# Nanobody variants against a Chloroflexota response regulator

The target is a response regulator from a Chloroflexota bacterium, possibly a single domain of it.

Target sequence: METSAQARKVVLVVEDDEAIGQLIADAISDEPGYCAIHVAAPAAAIEATKHVTPDVMVVDVRLPGMSGFELYDRLKRDPRTSKVPVLFETASGAEALSEFRRRGIATYIKKPFDLNVVVAYVKRLASGPSAGSPLASARPRRA

Starting nanobody, numbered sequentially like the target rather than by an antibody scheme: QVQLQESGGGLVQPGGSLRLSCAASGTTLSNRILGWYRQAPGKERELVASIGRRNATMYAESVEGRFTISRDNVKNTLYLQMNSLKPEDTAMYYCRDEKSKSWGQGTQVTVSS

Structure prediction before any mutation:
């Protein structure tokens, strides 16, 4: 069924691999109450956030031009997106783990991943502590 | 109401090939995200391959280049072609419809040395 578009959580998927991005976005959009937007580059992600405030972002650590960590840091400095929870996806080990630890990031998943696990993390991030969800704590946003 | 049934498993020598099938009822597979998973004794179930609505595919590194996921819209069937099989591929294989979260009953693949 569907609920109206206004009731759905919006997930922004930032993934330069078109196949992986499509799979993640489709899996999220199949979940009742969710829809996903896939963008292939950090610049497109930043542009998208000017027009919509996502409830959750899924961000690949390795992205063209700007790493997923650099994108995260930029989003954290912008008041419009600083509270948006992020799930990272990573292919690599020790270097990415060091960057996660330095930033206090605990929410990531290693490639290749089970799409059910991705959806479960997204749901937890979108409806975890109600104070942390943009929709649950609904505040005006400037575009 | 989505029901999935795997078939095509069996005993095969290393280097051999098998093609697994997953027949569906209660839905068409043509507009679905589908996956093949496997579980060896004493291990957790793991993703082997996924195929999306527009036929985008993703594979576990351990099978990439050897396995191919595909879908036949006429037969309403999902396939996994497994080539160059190794003893490590021994497991119960399951298909899954990711939207309904339905699993099949599984089909055993055994690669004997």
């Amino acid at each position: 069924m569907e609920t109206s578009a206004q009731a759905r959580k919006v997930v922004l998927v930032v993934e330069d691999d078109e196949a992986i991005g499509q799979l993640i976005a489709d899996a999220i959009s199949d979940e009742p109450g969710y829809c996903a937007i896939h963008v292939a580059a950090p610049a497109a992600a930043i542009e998208a956030t000017k027009h919509v405030t996502p409830d959750v972002m899924v961000v690949d650590v390795r992205l063209p031009g700007m790493s997923g960590f650099e994108l995260y840091d930029r989003l954290k400095r912008d008041p419009r997106t600083s509270k948006v929870p992020v799930l990272f996806e990573t292919a690599s080990g020790a270097e990415a783990l060091s960057e996660f630890r330095r930033r206090g990031i605990a929410t990531y998943i290693k490639k290749p991943f089970d799409l059910n696990v991705v959806v479960a993390y997204v749901k937890r991030l979108a409806s975890g502590p109600s104070a942390g969800s943009p929709l649950a704590s609904a505040r005006p946003r400037r575009a | 109401q989505v029901q999935l049934q795997e078939s095509g498993g069996g005993l095969v020598q290393p280097g051999g090939s098998l093609r697994l099938s997953c027949a569906a009822s209660g839905t068409t597979l043509s507009n679905r995200i589908l996956g093949w998973y496997r579980q060896a004794p004493g291990k957790e179930r793991e993703l082997v391959a996924s195929i999306g609505r527009r036929n985008a595919t993703m594979y576990a590194e351990s099978v990439e280049g050897r396995f191919t996921i595909s879908r036949d819209n006429v037969k309403n069937t999902l396939y996994l072609q497994m080539n160059s099989l190794k003893p490590e591929d021994t497991a119960m294989y399951y298909c899954r419809d990711e939207k309904s979260k339905s699993w099949g009953q599984g089909t055993q693949v055994t690669v004997s040395s």

All structures and outcomes here are computed predictions, unverified by experiment.

## 1. R54M/K99R

Binder R54, in CDR2, lies against target Q22 and forms a salt bridge with target D26, while K99 in CDR3 has no lasting contact. The binder with R54M/K99R is predicted to be weaker than the starting design, which remains the incumbent. M54 loses touch with the target, and R99 only grazes target D30. The lost charge pair may be the cost, though neither replacement is tested alone.

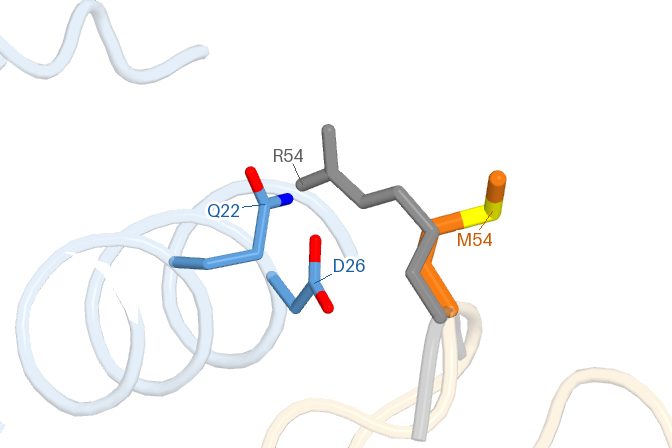
R54M beside target Q22 and D26, with the old side chain gray, the new one orange and target residues blue. The close-ups each come from a single predicted structure, whose polar contacts are dashed; the text counts only contacts that most of the models share.

## 2. I33Y/R54S/A56Y/K99R

Here binder R54 and K99 change along with I33 in CDR1, which rests on target D26 and A27, and A56 in CDR2, which rests on target A19. With these replacements, modelled binding weakens sharply. The nanobody has no reliable placement, so crowding of the target helix by the tyrosines is only a guess.

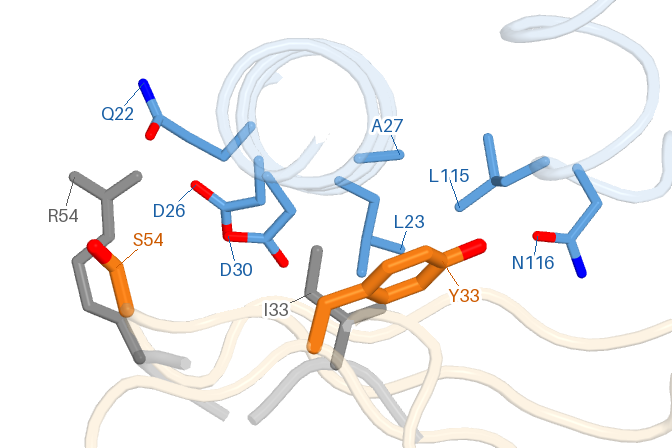
I33Y and R54S, with target residues including Q22, D26 and A27.

## 3. R53F

Binder R53, in CDR2, forms salt bridges with target D26 and D30 and hydrogen-bonds to the backbone of D26. R53F gives a predicted loss in affinity. No dependable pose emerges, but phenylalanine's side chain can supply neither interaction, and this version of the interface seems to rely on them.

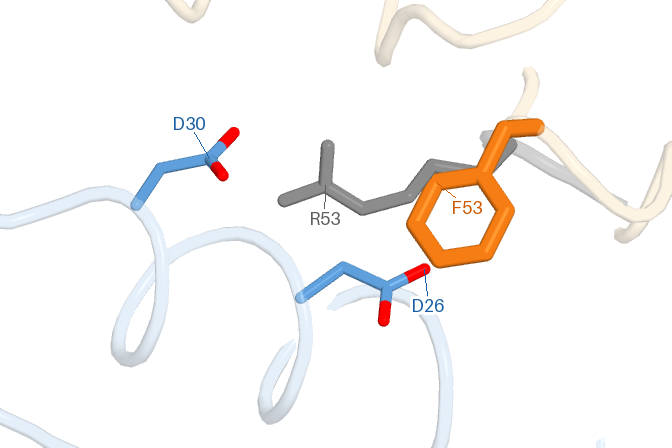
R53F beside target D26 and D30.

## 4. I33V/G52A/A56D/K99N

Binder I33 sits on target D26 and A27, G52 brushes target L23, A56 meets target A19, and K99 is free. The variant is a far weaker predicted binder than the incumbent. Its position is uncertain; a smaller side chain at 33 and a carboxylate facing a nonpolar alanine could both contribute.

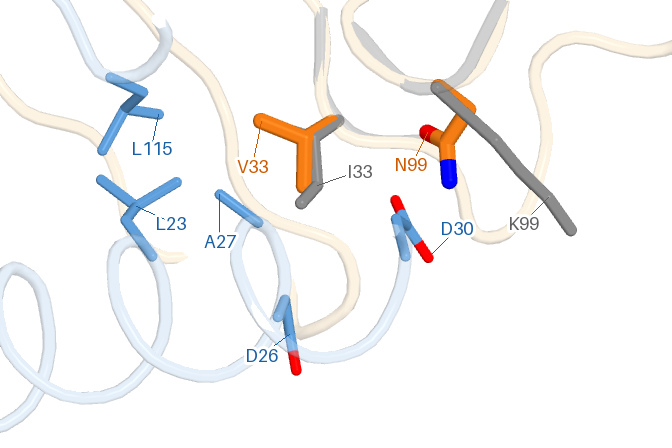
I33V and K99N, superposed on the incumbent's pose, near target D26, A27 and D30.

## 5. R53G

This replacement removes the binder side chain that pairs with target D26 and D30. Once it is introduced, binding is expected to weaken greatly. The model finds no settled complex. Glycine gives up packing as well as charge and may loosen CDR2, which could explain why it fares worse than phenylalanine.

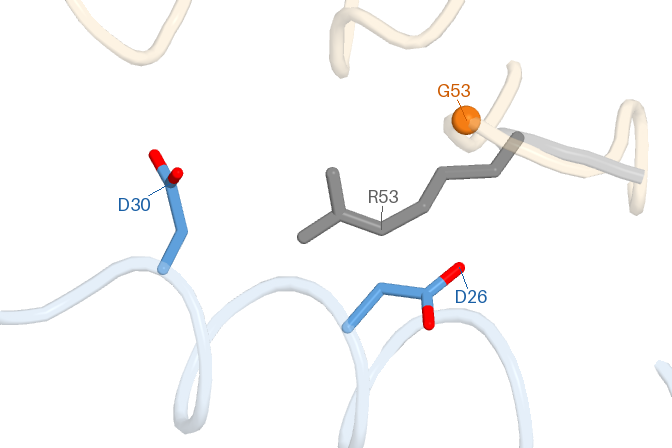
R53G beside target D26 and D30.

## 6. I33V/R54Y

Both binder residues meet target D26, with I33 also touching target A27 and R54 target Q22. The pair produces a large loss in computed affinity. There is no trustworthy pose to inspect, but reduced packing and a missing salt bridge are both plausible causes.

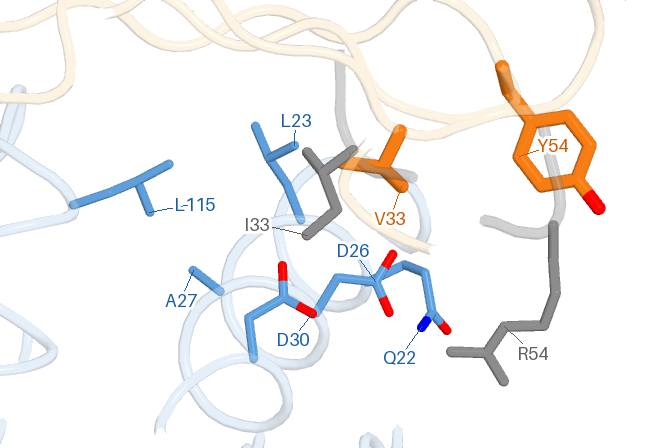
I33V and R54Y, with target residues including Q22, D26 and A27.

## 7. S50L/E98N

Binder S50, in CDR2, touches target L23, and E98, in CDR3, hydrogen-bonds to target N116. The binder with S50L/E98N is predicted to be comparable to the incumbent, which stays. L50 reaches target L23 and L115, but N98 makes only glancing contacts and binder M58 leaves target L23. The gains and losses may simply cancel.

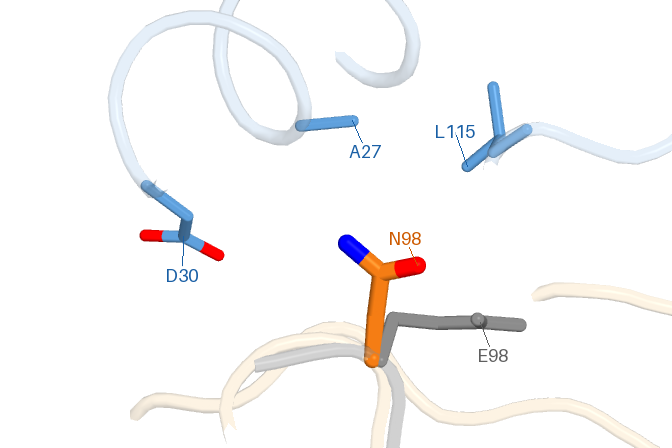
E98N near target A27, D30 and L115, with the old binder superposed on the new pose.

## 8. R53I/N55G/A56G/K101E

Binder R53 engages target D26 and D30, and A56 touches target A19; N55 in CDR2 and K101 in CDR3 have no persistent partners. If all four are replaced, predicted binding weakens. The resulting contacts cannot be read with confidence. Losing the arginine would fit the earlier results, though the glycines may also make CDR2 too mobile.

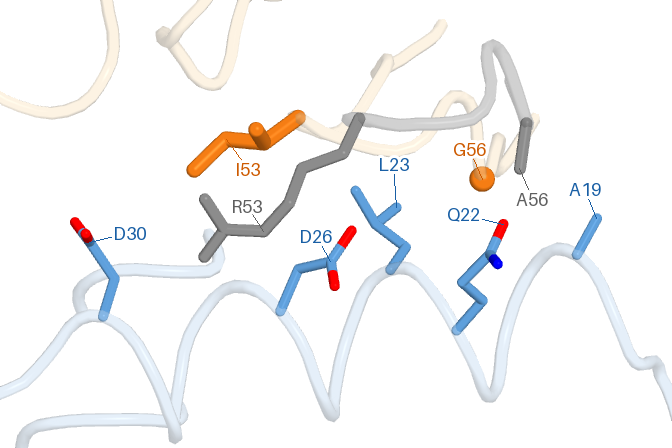
R53I and A56G, with target residues including A19, D26 and D30.

## 9. I33L

This replacement moves the branch point of the binder side chain lying on target D26 and A27. I33L yields a predicted gain in affinity and becomes the incumbent.

L33 keeps the same partners, and the differences appear elsewhere. Binder framework residue L47 now meets target D114, M58 reaches target L115, and the backbone of R53 hydrogen-bonds to target D26, although R54 loses its salt bridge. Leucine's shape probably lets the whole binding face seat better.

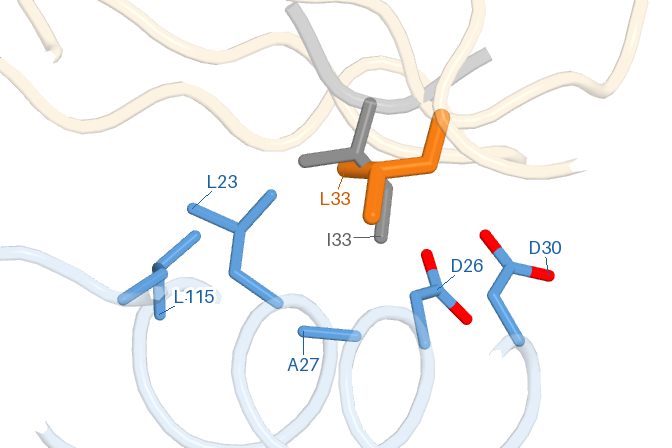
I33L among target L23, D26, A27, D30 and L115.

## 10. A56L/R96E

In the new incumbent, A56 still rests on target A19, and R96 in CDR3 skims target N116. The binder carrying A56L/R96E is modelled as much weaker. It has no convincing pose. Leucine may be too large so near the helix, and the charge reversal may be unwelcome on an acidic surface, but the effects cannot be separated.

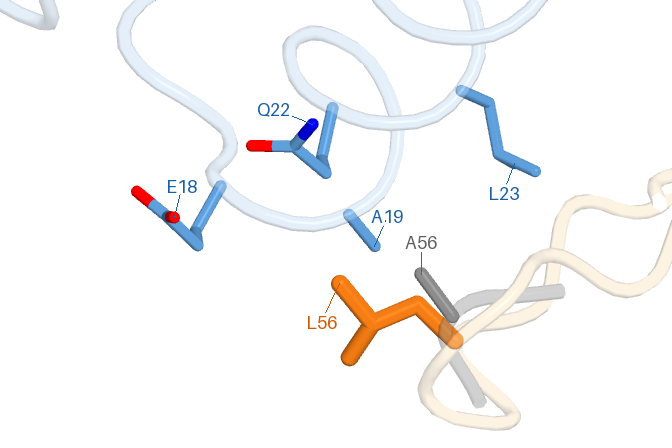
A56L beside target E18, A19, Q22 and L23.

## 11. A56G

Only the binder methyl group touching target A19 is removed. Without it, predicted binding falls steeply. G56 merely brushes target A19 and L23, and binder L47 comes away from target D114. In this setting, alanine seems to provide a small support or to restrain the loop.

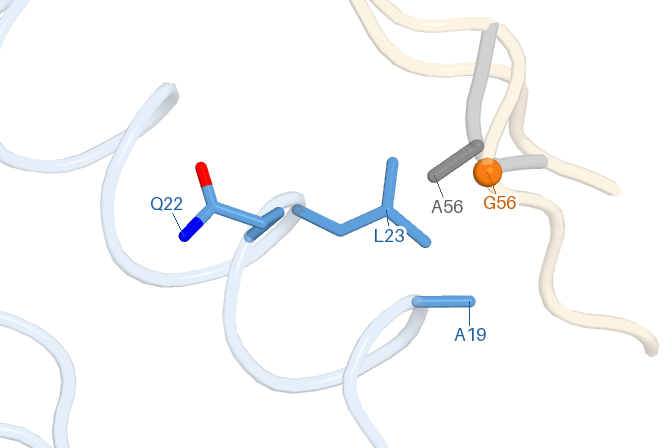
A56G beside target A19, Q22 and L23.

## 12. A56G/M58Q/E98Y/K101E

Binder A56 touches target A19, while M58 in CDR2 covers target I20, L23, F113 and L115. In the incumbent's CDR3, E98 only grazes target D30, and K101 forms a salt bridge with target E31. The combination brings a gain in computed affinity, and all four replacements are carried forward.

Q58 lies against target L23, P112 and F113 and hydrogen-bonds to the F113 backbone. Y98 packs against target L115 and N116, its own backbone bonding to N116. G56 and E101 make little contact. Elsewhere in the binder, Y37 switches its hydrogen bond from target N116 to D114, L47 shifts from target D114 to P112, and the R54 backbone bonds to target D26.

The contacts at 58 and 98 are the likeliest source of the gain. Since A56G was harmful alone, its effect appears to be offset or altered by its companions.

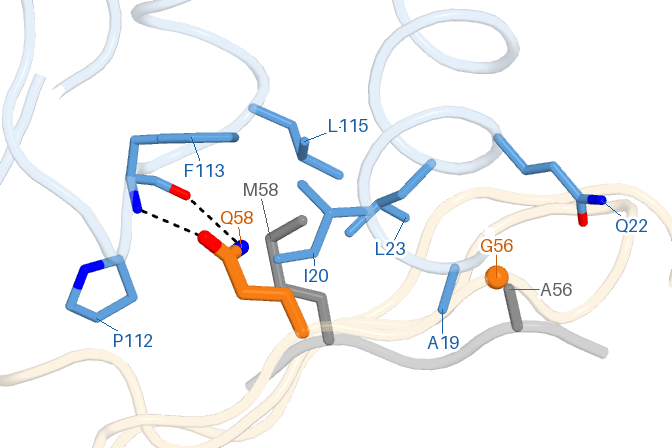
M58Q and A56G, with target residues including A19, L23, P112 and F113.

## 13. L33M/R54K/R96Q/Y98F

Binder L33 now contacts target D26, A27 and L115, and R54 lies on target Q22 and again pairs with D26. R96 skims target N116, while Y98 covers target L115 and N116. This variant is predicted to bind far more weakly than the incumbent. With no reliable pose, the contacts cannot identify a culprit among these mostly conservative replacements.

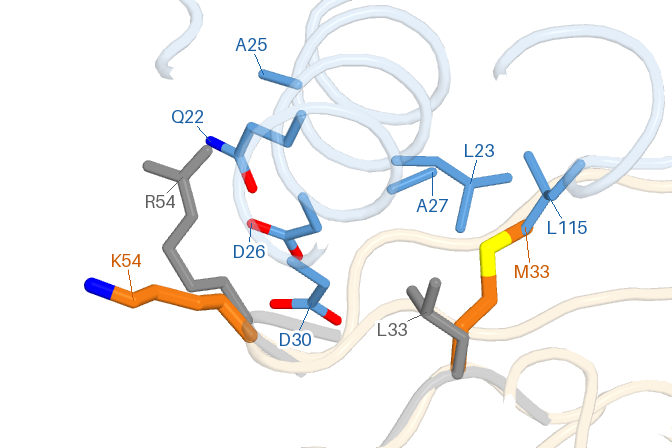
L33M and R54K, superposed on the incumbent's pose, near target Q22, D26, A27 and L115.

## 14. Y98G

This strips away the binder ring lying on target L115 and N116. With glycine there, binding is expected to drop severely. The complex becomes ill defined. Glycine could in principle keep the backbone hydrogen bond, so tyrosine probably matters through its packing or by holding CDR3 in shape.

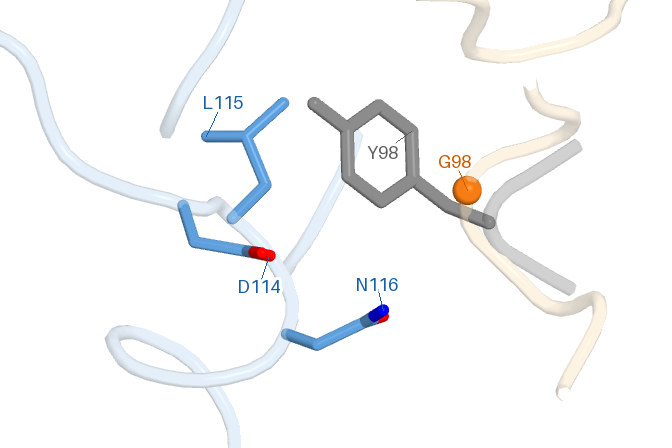
Y98G beside target D114, L115 and N116.

## 15. L29I/R53F

Binder L29, in CDR1, has no stable target contact. R53 packs against and forms salt bridges with target D26 and D30, and its backbone bonds to D26. L29I/R53F gives a predicted gain in affinity and becomes the incumbent.

F53 keeps the packing and the backbone hydrogen bond without the charge, while I29 stays out of the interface. R53F weakened the starting design in the model, so the contacts acquired since may have made these salt bridges dispensable. An indirect contribution from L29I is also possible.

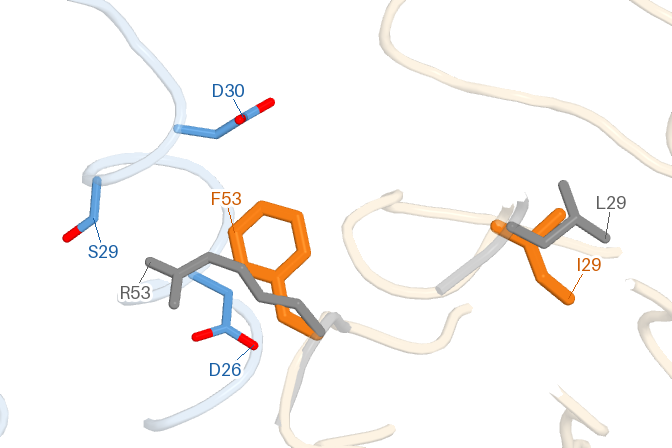
R53F and L29I, with target D26, S29 and D30.

## The final design and what the target favors

The best design carries L29I/I33L/R53F/A56G/M58Q/E98Y/K101E. It is predicted to bind far better than the start, with a confidently modelled interface.

Final sequence: QVQLQESGGGLVQPGGSLRLSCAASGTTISNRLLGWYRQAPGKERELVASIGFRNGTQYAESVEGRFTISRDNVKNTLYLQMNSLKPEDTAMYYCRDYKSESWGQGTQVTVSS

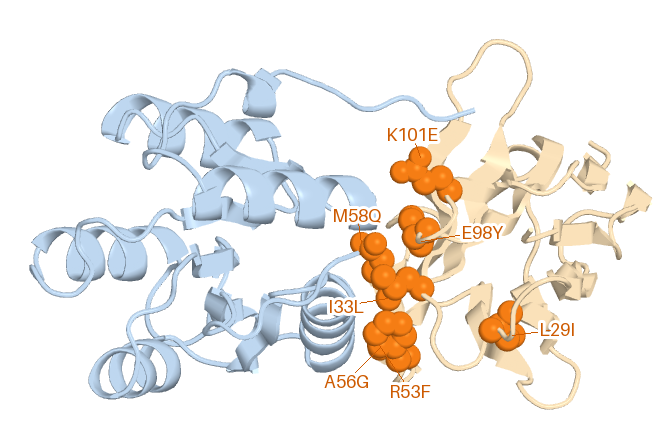
The final complex, with the target pale blue, the binder pale orange and side chains that differ from the start as orange spheres.

The predictions favor a binder that holds both the target helix from A19 to D30 and the target segment from P112 to N116. Against the helix, they prefer leucine at binder position 33, and every variant that replaces binder R54 fares worse, though always alongside other changes. Position 53 appears to need a large side chain over target D26 and D30: arginine in the starting context, with phenylalanine serving in the final one. The backbones of binder G56 and T57 add hydrogen bonds to target Q22 and A19, respectively.

Against the second segment, the favored binder has glutamine at 58 bonding to the target F113 backbone and tyrosine at 98 covering target L115 and N116. Its framework helps, with Y37 bonding to target D114 and L47 resting on target P112 and F113.

The predictions argue against glycine at binder positions 53 and 98 and, less directly, against bulky or acidic residues at 56 and valine, tyrosine or methionine at 33. They favor G56 and F53 only in combination with other replacements, so neither should be transferred to another design on its own.